A binder for this four helix bundle protein from Bacteroidota faced a problem of mixed chemistry. The site ran along neighbouring helices, where aliphatic side chains lay beside charged and hydroxyl-bearing ones. Covering nonpolar surface is favourable, but any polar group stripped of water in the process needs a new partner.

Target sequence: MSCIFYTSQIKRAADSVVLNIAEGSTGQTKPVFKQFLGYSLRSAIEVVSCLFIAKKRDYLKQDQFSQLYSDYEILVKMITTLRNSLN

Starting nanobody (VHH): QVQLVESGGGLVQAGGSLRLSCAASGFTSSNYIMAWFRRAPGKEREFVAAIPWSFGMAFYTDSVKGRFTISRDHAKNTVSLQMNSLRPEDTAVYYCAALGVEDTGGGPGLRIYWGQGTRVTVSA

Predicted starting complex, target first:
């Protein structure tokens, strides 16, 4: 697989994280928002998977990987906490 | 290059109000979620409030609902946090953050961009 392929896959998944949060925030009910936050979490998992593959194939240096992974930990914690508050 | 600059922090008595502002620059996309996080002394950074930049509505952590209001101003490229009915437990360094994808030419995926922080102290 090429570097361009992993870059495109990461960007599509990252866009989906943001777009699902934005769309869910316009929802009329708590269950709808919670559902879209679930979609956002799935997209975040996809990004993390791509980060590990990209690091293993030397498309990312260790410091780049560590920064992105740390960002996604914070993001996942935010989304999970928000989802739980909508119960 | 994305840059976020916070202002408006300070010392206020409990029950008082403050308005934080975050000036944003360097974005090439509108697909961002703007957010405020805070770090209290001896604690980890925690989410406070967020608002999608283009479309969508604000959302908040439970402890600030009804007291804090996040807003965006597309013309000024700013995000604000109006903090009312402040409590001593709101004392923290407040960070503006942007969650988004930047640079379609081959950068990594979604990033969090952070401001330098602005200190808020709420005295009893």
């Amino acid at each position: 697989m090429s570097c361009i392929f992993y870059t495109s896959q990461i960007k599509r998944a990252a866009d989906s994280v943001v777009l699902n949060i934005a769309e869910g925030s316009t929802g009329q009910t708590k269950p709808v928002f919670k559902q879209f936050l679930g979609y956002s979490l799935r997209s975040a998992i996809e990004v993390v998977s791509c980060l590990f593959i990209a690091k293993k194939r030397d498309y990312l240096k260790q410091d780049q990987f560590s920064q992105l992974y740390s960002d996604y930990e914070i993001l996942v914690k935010m989304i999970t906490t928000l989802r739980n508050s909508l119960n | 290059q994305v840059q976020l600059v916070e202002s408006g922090g300070g010392l206020v008595q409990a029950g008082g109000s403050l308005r934080l502002s975050c000036a944003a620059s360097g974005f090439t996309s509108s697909n961002y979620i703007m957010a405020w996080f805070r770090r209290a002394p001896g604690k980890e950074r925690e989410f406070v409030a967020a608002i999608p930049w283009s479309f969508g509505m604000a959302f908040y952590t439970d402890s600030v609902k009804g007291r804090f209001t996040i807003s965006r101003d597309h013309a000024k490229n700013t995000v604000s946090l109006q903090m009312n009915s402040l409590r001593p437990e709101d004392t923290a360094v407040y960070y503006c953050a942007a969650l988004g994808v930047e640079d379609t030419g081959g950068g990594p995926g979604l990033r969090i961009y952070w401001g330098q922080g602005t200190r808020v102290t709420v005295s009893a």

All structures and binding effects described here were predicted, and none was measured in an experiment. Residues are numbered sequentially along each chain, not by an antibody scheme. Each mutant was made from the running best, initially the starting design, and compared with it.

## Mutant 1: Gly109 to Ala

Gly109, in the binder's CDR3 loop, only grazed the target's Ile10 and Ala14. By the model's reckoning, the Ala variant was a far weaker binder than the running best. It could not be placed reliably on the target. Even a methyl group may have crowded the helix, or the loop may have needed backbone angles that only glycine adopts easily.

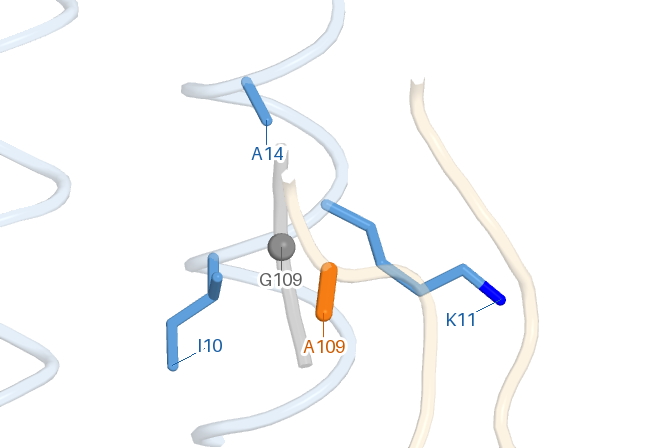
Gly109 to Ala laid onto the earlier pose, with the old residue gray, the new one orange, and target Ile10, Lys11 and Ala14 blue. Throughout, dashed lines are the polar contacts of just the one model drawn; a bond that most other predictions lack is treated as absent in the text.

## Mutant 2: Asn31 to Leu and Tyr32 to Met

In CDR1, Asn31 rested against the target's Val18 and Leu19, while Tyr32 just brushed Val18. There was reason to expect that the pair of replacements made binding much weaker. No dependable complex emerged, and neither replacement could be blamed separately. Offering nonpolar side chains to a nonpolar patch was apparently not enough.

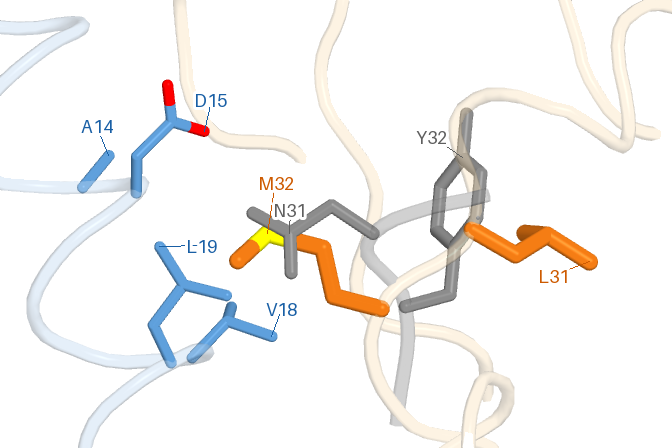
Asn31 to Leu and Tyr32 to Met overlaid on the earlier pose, near target Val18 and Leu19.

## Mutant 3: Met57 to Ser

Met57, in CDR2, hydrogen-bonded through its backbone to the target's Ser25. Placing Ser here was predicted to weaken binding. The new residue kept that bond and added one to the backbone of Ser25, but elsewhere binder Asn31 lost its packing against target Val18, and binder Leu99 against target Met78. Those distant losses may have outweighed the local gain.

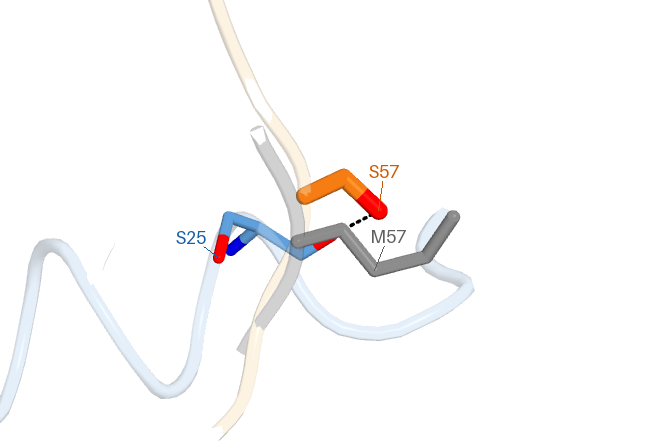
Met57 to Ser beside target Ser25.

## Mutant 4: Gly109 to Met

A long, flexible side chain replaced the CDR3 glycine that skimmed the target's Ile10 and Ala14. This probably impaired binding severely, according to the model, which found no convincing arrangement of the two proteins. As with Ala, limited room or a strained loop was a plausible cause.

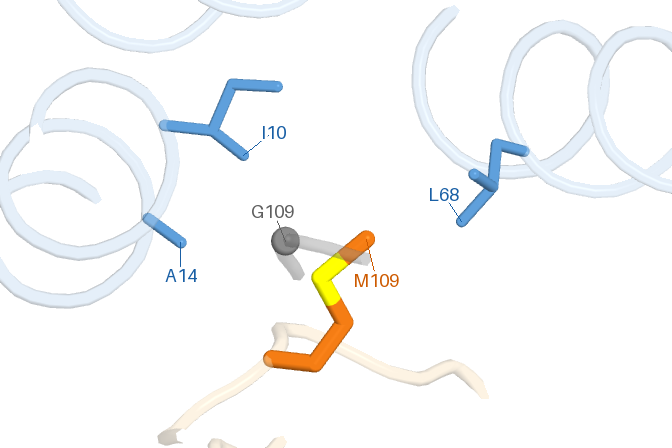
Gly109 to Met with target Ile10, Ala14 and Leu68.

## Mutant 5: Gly109 to Glu

The same glycine, in light contact with target Ile10 and Ala14, became an acidic residue. The variant was computed to be a far weaker binder than the running best, and its contacts remained uncertain. Charge near nonpolar residues can be costly, but the results with neutral side chains suggested that losing glycine was the shared problem.

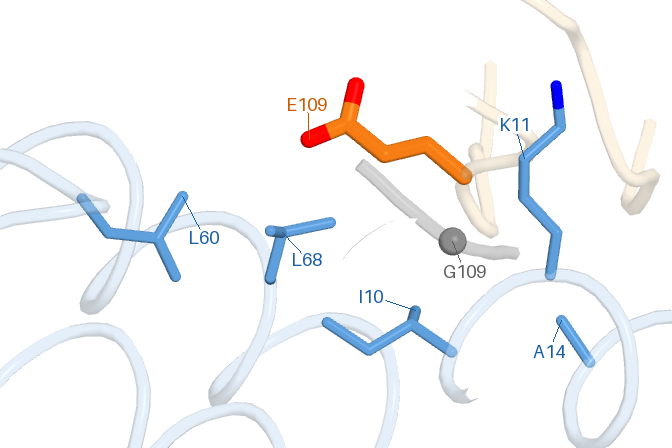
Gly109 to Glu laid onto the earlier pose, among target Ile10, Lys11, Ala14 and Leu68.

## Mutant 6: Met57 to Leu

A branched side chain replaced the CDR2 methionine whose backbone bonded to target Ser25. Binding was expected to become much weaker. No trustworthy structure was available to explain why. Although this exchange is often called conservative, leucine is wider and less pliable, and may have fitted poorly beside a polar part of the target.

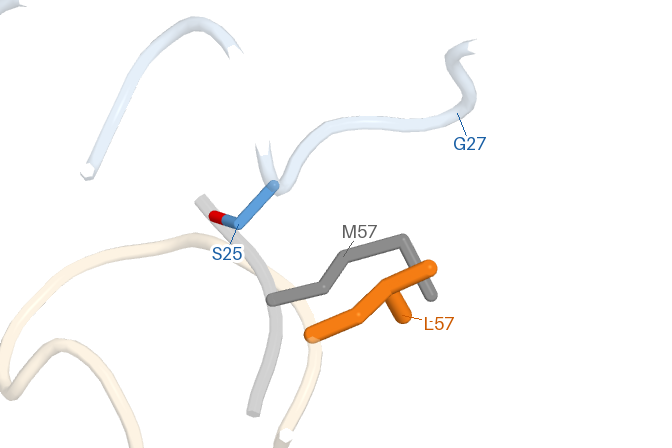
Met57 to Leu near target Ser25 and Gly27.

## Mutant 7: Ile112 to Arg

Ile112, in CDR3, lay against the target's Asp71 and Ile74 and made a backbone hydrogen bond to Asp71. In the prediction, Arg at this position weakened binding greatly, leaving no well-defined complex. Arginine can pair with aspartate, but that possibility seemingly did not repay the loss of compact nonpolar packing.

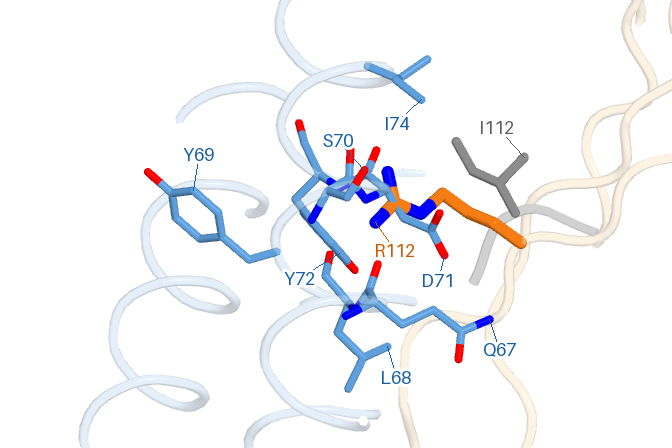
Ile112 to Arg overlaid on the earlier pose, by the target helix carrying Asp71 and Ile74.

## Mutant 8: Met57 to Leu and Ile112 to Tyr

The binder's Met57 bonded to target Ser25, and its Ile112 engaged target Asp71 and Ile74. Together the replacements probably impaired binding heavily, as modelled, and the binder's placement was unresolved. Leu57 alone had already produced a large predicted loss, so this mutant said little about Tyr112.

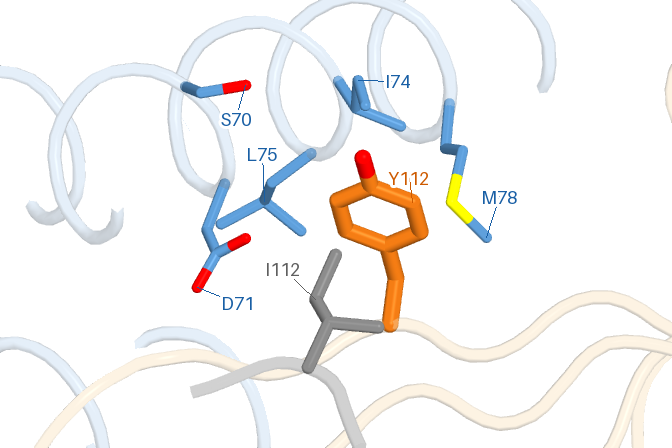
Ile112 to Tyr with target Asp71, Ile74, Leu75 and Met78.

## Mutant 9: Arg111 to Tyr

Arg111 of CDR3 formed a salt bridge with the target's Asp71 and leaned on Gln67 and Leu68. The model judged the Tyr variant a far weaker binder than the running best and gave it no reliable geometry. Tyrosine offers packing surface but no positive charge, so losing the attraction to an acidic partner was a likely cause.

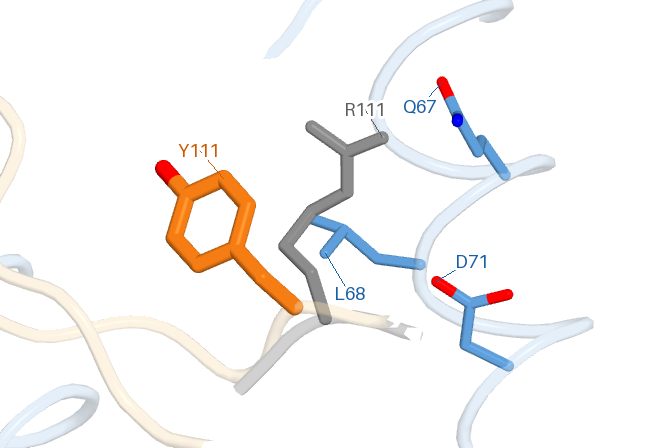
Arg111 to Tyr laid onto the earlier pose, facing target Gln67, Leu68 and Asp71.

## Mutant 10: Phe55 to Asp and Pro108 to Ser

Phe55 in CDR2 covered the target's Ala22, and Pro108 in CDR3 met its Leu68. There was reason to expect much weaker binding from this pair. The new contacts could not be established. One loop gained a charge while another lost a rigid ring, and this mutant could not separate the effects.

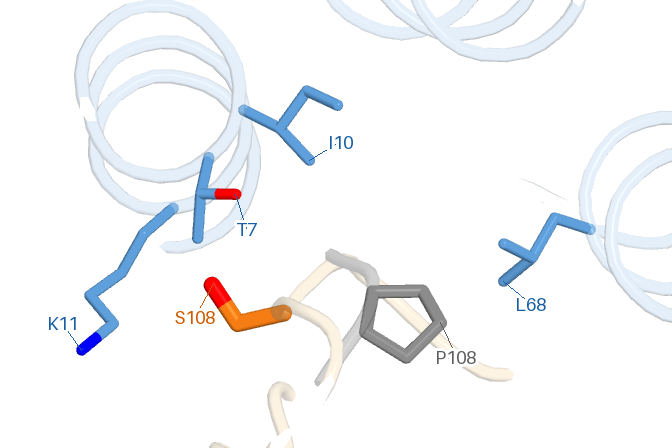
Pro108 to Ser with target Thr7, Ile10, Lys11 and Leu68.

## Mutant 11: Ile112 to Lys

Lysine replaced the CDR3 isoleucine seated against target Asp71 and Ile74. This replacement was predicted to weaken binding sharply, and no credible docked structure resulted. The parallel with Arg suggested that a long cationic side chain was a poor substitute for a branched hydrocarbon, despite the nearby acid.

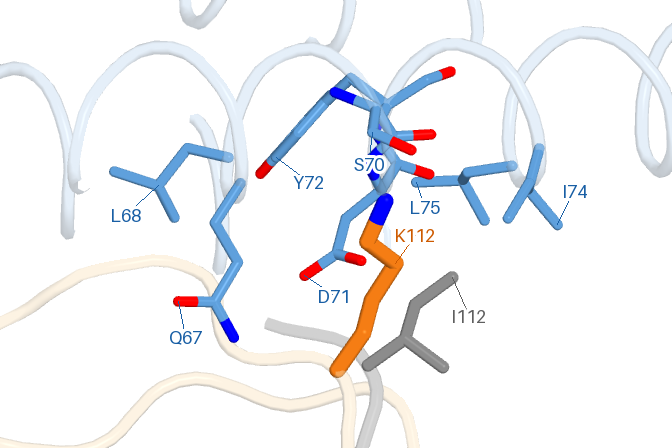
Ile112 to Lys overlaid on the earlier pose, near target Asp71, Ile74 and Leu75.

## Mutant 12: Gly109 to Ile

A bulky, beta-branched residue took the place of the CDR3 glycine bordering target Ile10 and Ala14. On the computed evidence, it probably impaired binding greatly, with no settled pose. Small, flexible, charged and branched side chains had now fared alike, pointing to a need for glycine's minimal size or backbone freedom.

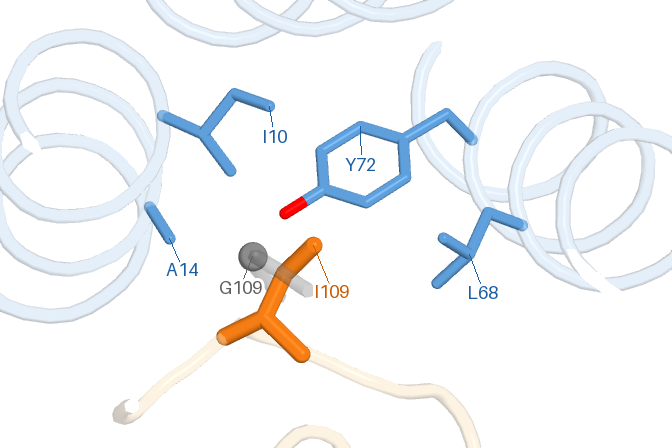
Gly109 to Ile among target Ile10, Ala14, Leu68 and Tyr72.

## Mutant 13: Ile33 to Leu and Leu99 to Asp

Ile33 of CDR1 contacted the target's Val18 and Ile21, and Leu99 of CDR3 contacted its Met78. By the model's reckoning, this variant bound far more weakly than the running best, and its interface was indeterminate. Burying a carboxylate beside methionine seemed the likelier penalty, although the altered branching at position 33 could also have contributed.

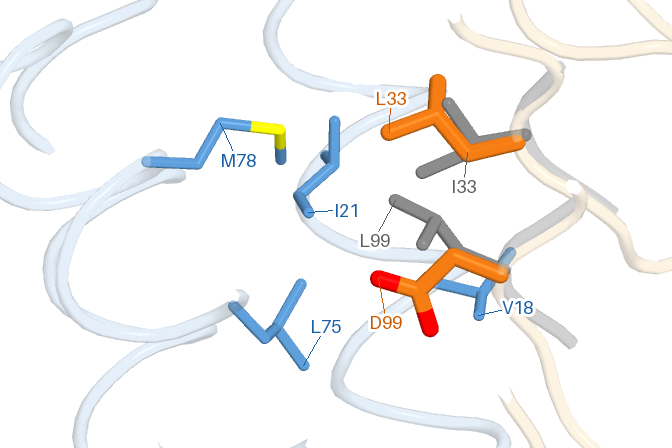
Ile33 to Leu and Leu99 to Asp laid onto the earlier pose, with target Val18, Ile21, Leu75 and Met78.

## Mutant 14: Met57 to Asn

An amide replaced the side chain of CDR2's Met57, the backbone partner of target Ser25. There was reason to expect that this made binding stronger, and the mutant became the running best.

Asn57 kept the backbone bond and added a hydrogen bond to the backbone of Ser25. Nearby, binder Phe55 gained packing against target Glu23, and binder Phe59 against Ser25. Ser57 had made the same kinds of hydrogen bond with the opposite outcome, so those bonds alone did not explain the gain. Asparagine's longer reach may have let it bond without disturbing the surrounding packing.

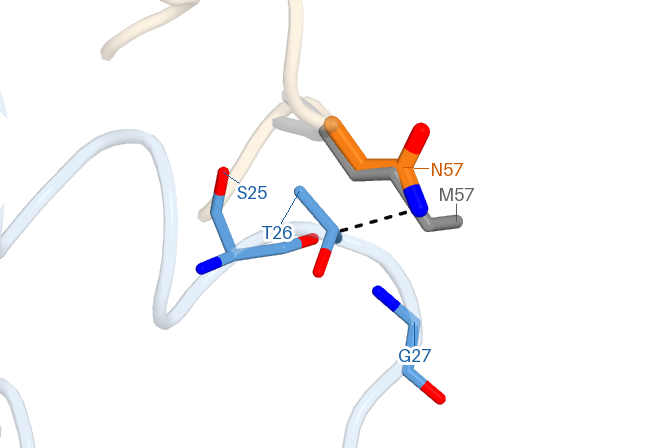
Met57 to Asn beside target Ser25, Thr26 and Gly27.

## Mutant 15: Gly56 to Arg

With Asn57 carried forward, arginine replaced the adjacent CDR2 glycine, which lightly touched target Ala22, Ser25 and Thr26. The prediction was a large weakening of binding, without a dependable pose. A long side chain may have collided with the helix or distorted the turn of the loop.

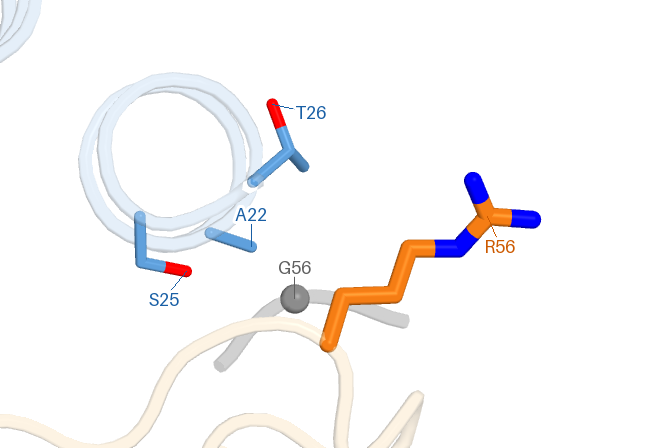
Gly56 to Arg overlaid on the earlier pose, near target Ala22, Ser25 and Thr26.

## Mutant 16: Phe59 to Tyr

Phe59 of CDR2 nestled among the target's Ile21, Ser25, Phe33 and Leu82. Adding a hydroxyl probably impaired binding severely, in the model's estimate, and no clear complex formed. In this mostly nonpolar pocket, the hydroxyl may have lacked either space or a hydrogen-bond partner.

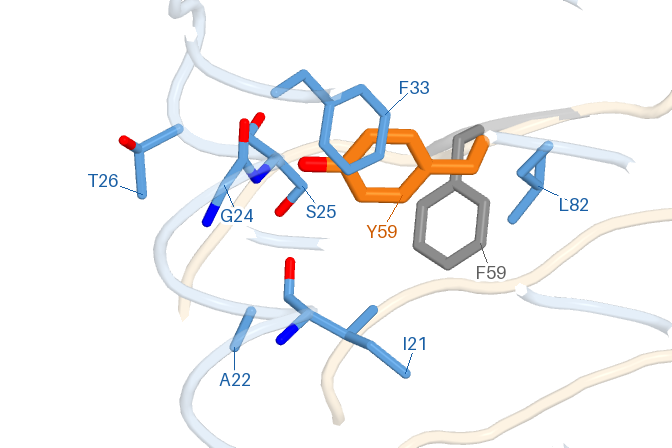
Phe59 to Tyr laid onto the earlier pose, among target Ile21, Ser25, Phe33 and Leu82.

## Mutant 17: Phe55 to Asn

In the running best, Phe55 of CDR2 spread across target Leu19, Ala22, Glu23 and Thr26. The Asn variant was computed to be a stronger binder and became the new running best.

Asn55 hydrogen-bonded to the target's Ala22 backbone and to Ser25, and packed against Thr26. Binder Asn57 exchanged its hydrogen bonds with Ser25 for packing. Farther away, binder Trp114 gained a hydrogen bond to target Asp71, while binder Arg111 lost contact with target Gln67. A small amide plausibly matched this polar stretch of helix better than an aromatic ring did.

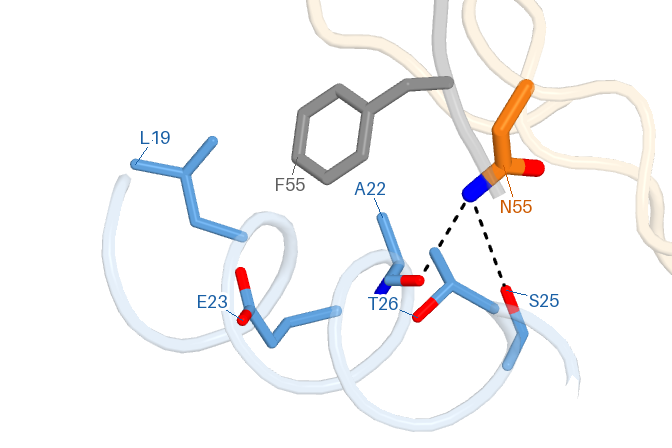
Phe55 to Asn with target Leu19, Ala22, Glu23, Ser25 and Thr26.

## Mutant 18: Tyr32 to Arg and Ile112 to His

In the design carrying Asn55 and Asn57, Tyr32 of CDR1 scarcely reached target Val18. Ile112 of CDR3 packed against target Asp71 and Leu75, with a backbone hydrogen bond to Asp71. The replacements were expected to make binding much weaker, and their contacts could not be assigned. The result agreed with a nonpolar preference at position 112, but Arg32 could equally have been responsible.

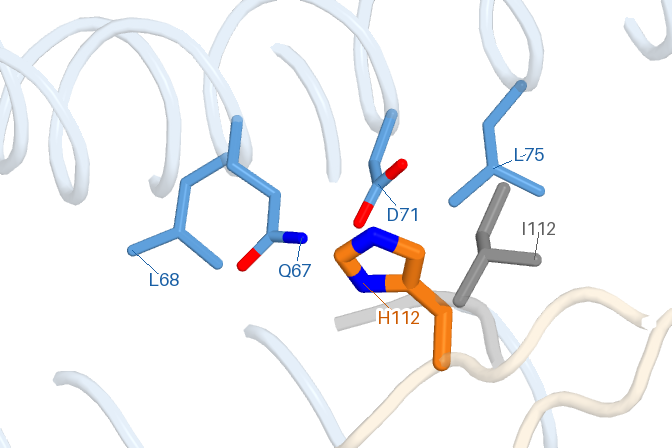
Ile112 to His overlaid on the earlier pose, near target Gln67, Leu68, Asp71 and Leu75.

## Mutant 19: Pro108 to Ser and Leu110 to Asp

CDR3 sat differently in the running best than at the start. Pro108 now only grazed target Tyr6, while Leu110 lay against target Ile10 and Leu68 and bonded through its backbone to Tyr72. The two replacements were predicted to strengthen binding, and both were kept.

Ser108 made only glancing contact with target Thr7, Ile10 and Lys11, as did Asp110 with Leu68. Elsewhere, the binder's Ile33, Phe59 and Leu99 gained packing against target Ala22, Met78 and Val18, respectively. Binder Pro52 lost contact with Ala22, and binder Ile112 lost its backbone bond to Asp71. The new residues' own contacts did not explain the gain. The loop may have rearranged and let the nonpolar centre seat better, but neither replacement could be credited alone.

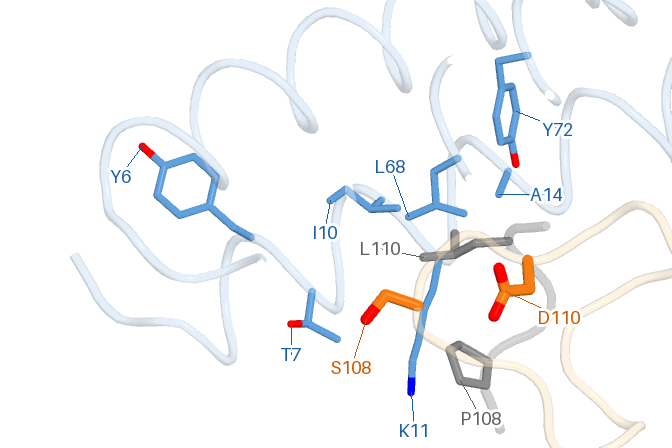
Pro108 to Ser and Leu110 to Asp near target Tyr6, Thr7, Ile10, Lys11, Leu68 and Tyr72.

## What the predictions favoured

The overall best was mutant 19, predicted to bind far more strongly than the start, with a confidently modelled interface. It combined Phe55 to Asn, Met57 to Asn, Pro108 to Ser and Leu110 to Asp.

Final sequence: QVQLVESGGGLVQAGGSLRLSCAASGFTSSNYIMAWFRRAPGKEREFVAAIPWSNGNAFYTDSVKGRFTISRDHAKNTVSLQMNSLRPEDTAVYYCAALGVEDTGGGSGDRIYWGQGTRVTVSA

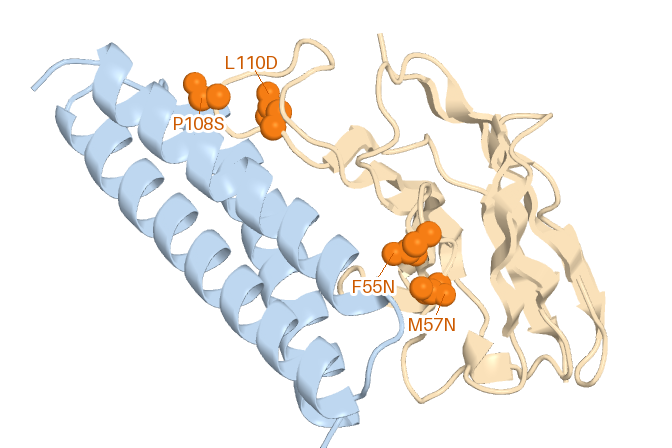
The final complex, with the target pale blue, the binder pale orange, and side chains that differ from the start as orange spheres.

The predictions favoured a hydrophobic centre. The binder's aliphatic Ile33 and Leu99 and aromatic Phe59 together covered target Val18, Ile21, Phe33, Met78 and Leu82. Binder Ile112 met Leu75, and the framework aromatics Phe37, Phe47 and Trp114 extended the cover over target Ile74, Met78 and Leu82.

Around that centre, they favoured matched polar groups. Neutral amides at binder positions 55 and 57 suited the target's Ser25 and nearby backbone. In the final model, binder Glu44, Glu102 and Arg111 formed salt bridges with target Lys77, Lys11 and Asp15, respectively, Arg111 having changed partners from Asp71. Binder Gly109 bonded through its backbone to target Tyr72, flanked by Ser108 and Asp110, which were favoured as a pair.

The predictions argued against giving the binder a side chain at 109, Arg at 56, Ser or Leu at 57, a ring hydroxyl at 59, Tyr in place of the cation at 111, or a positive charge at 112. They favoured keeping the glycines at 56 and 109 and the nonpolar centre intact, with small amides facing the target's polar rim.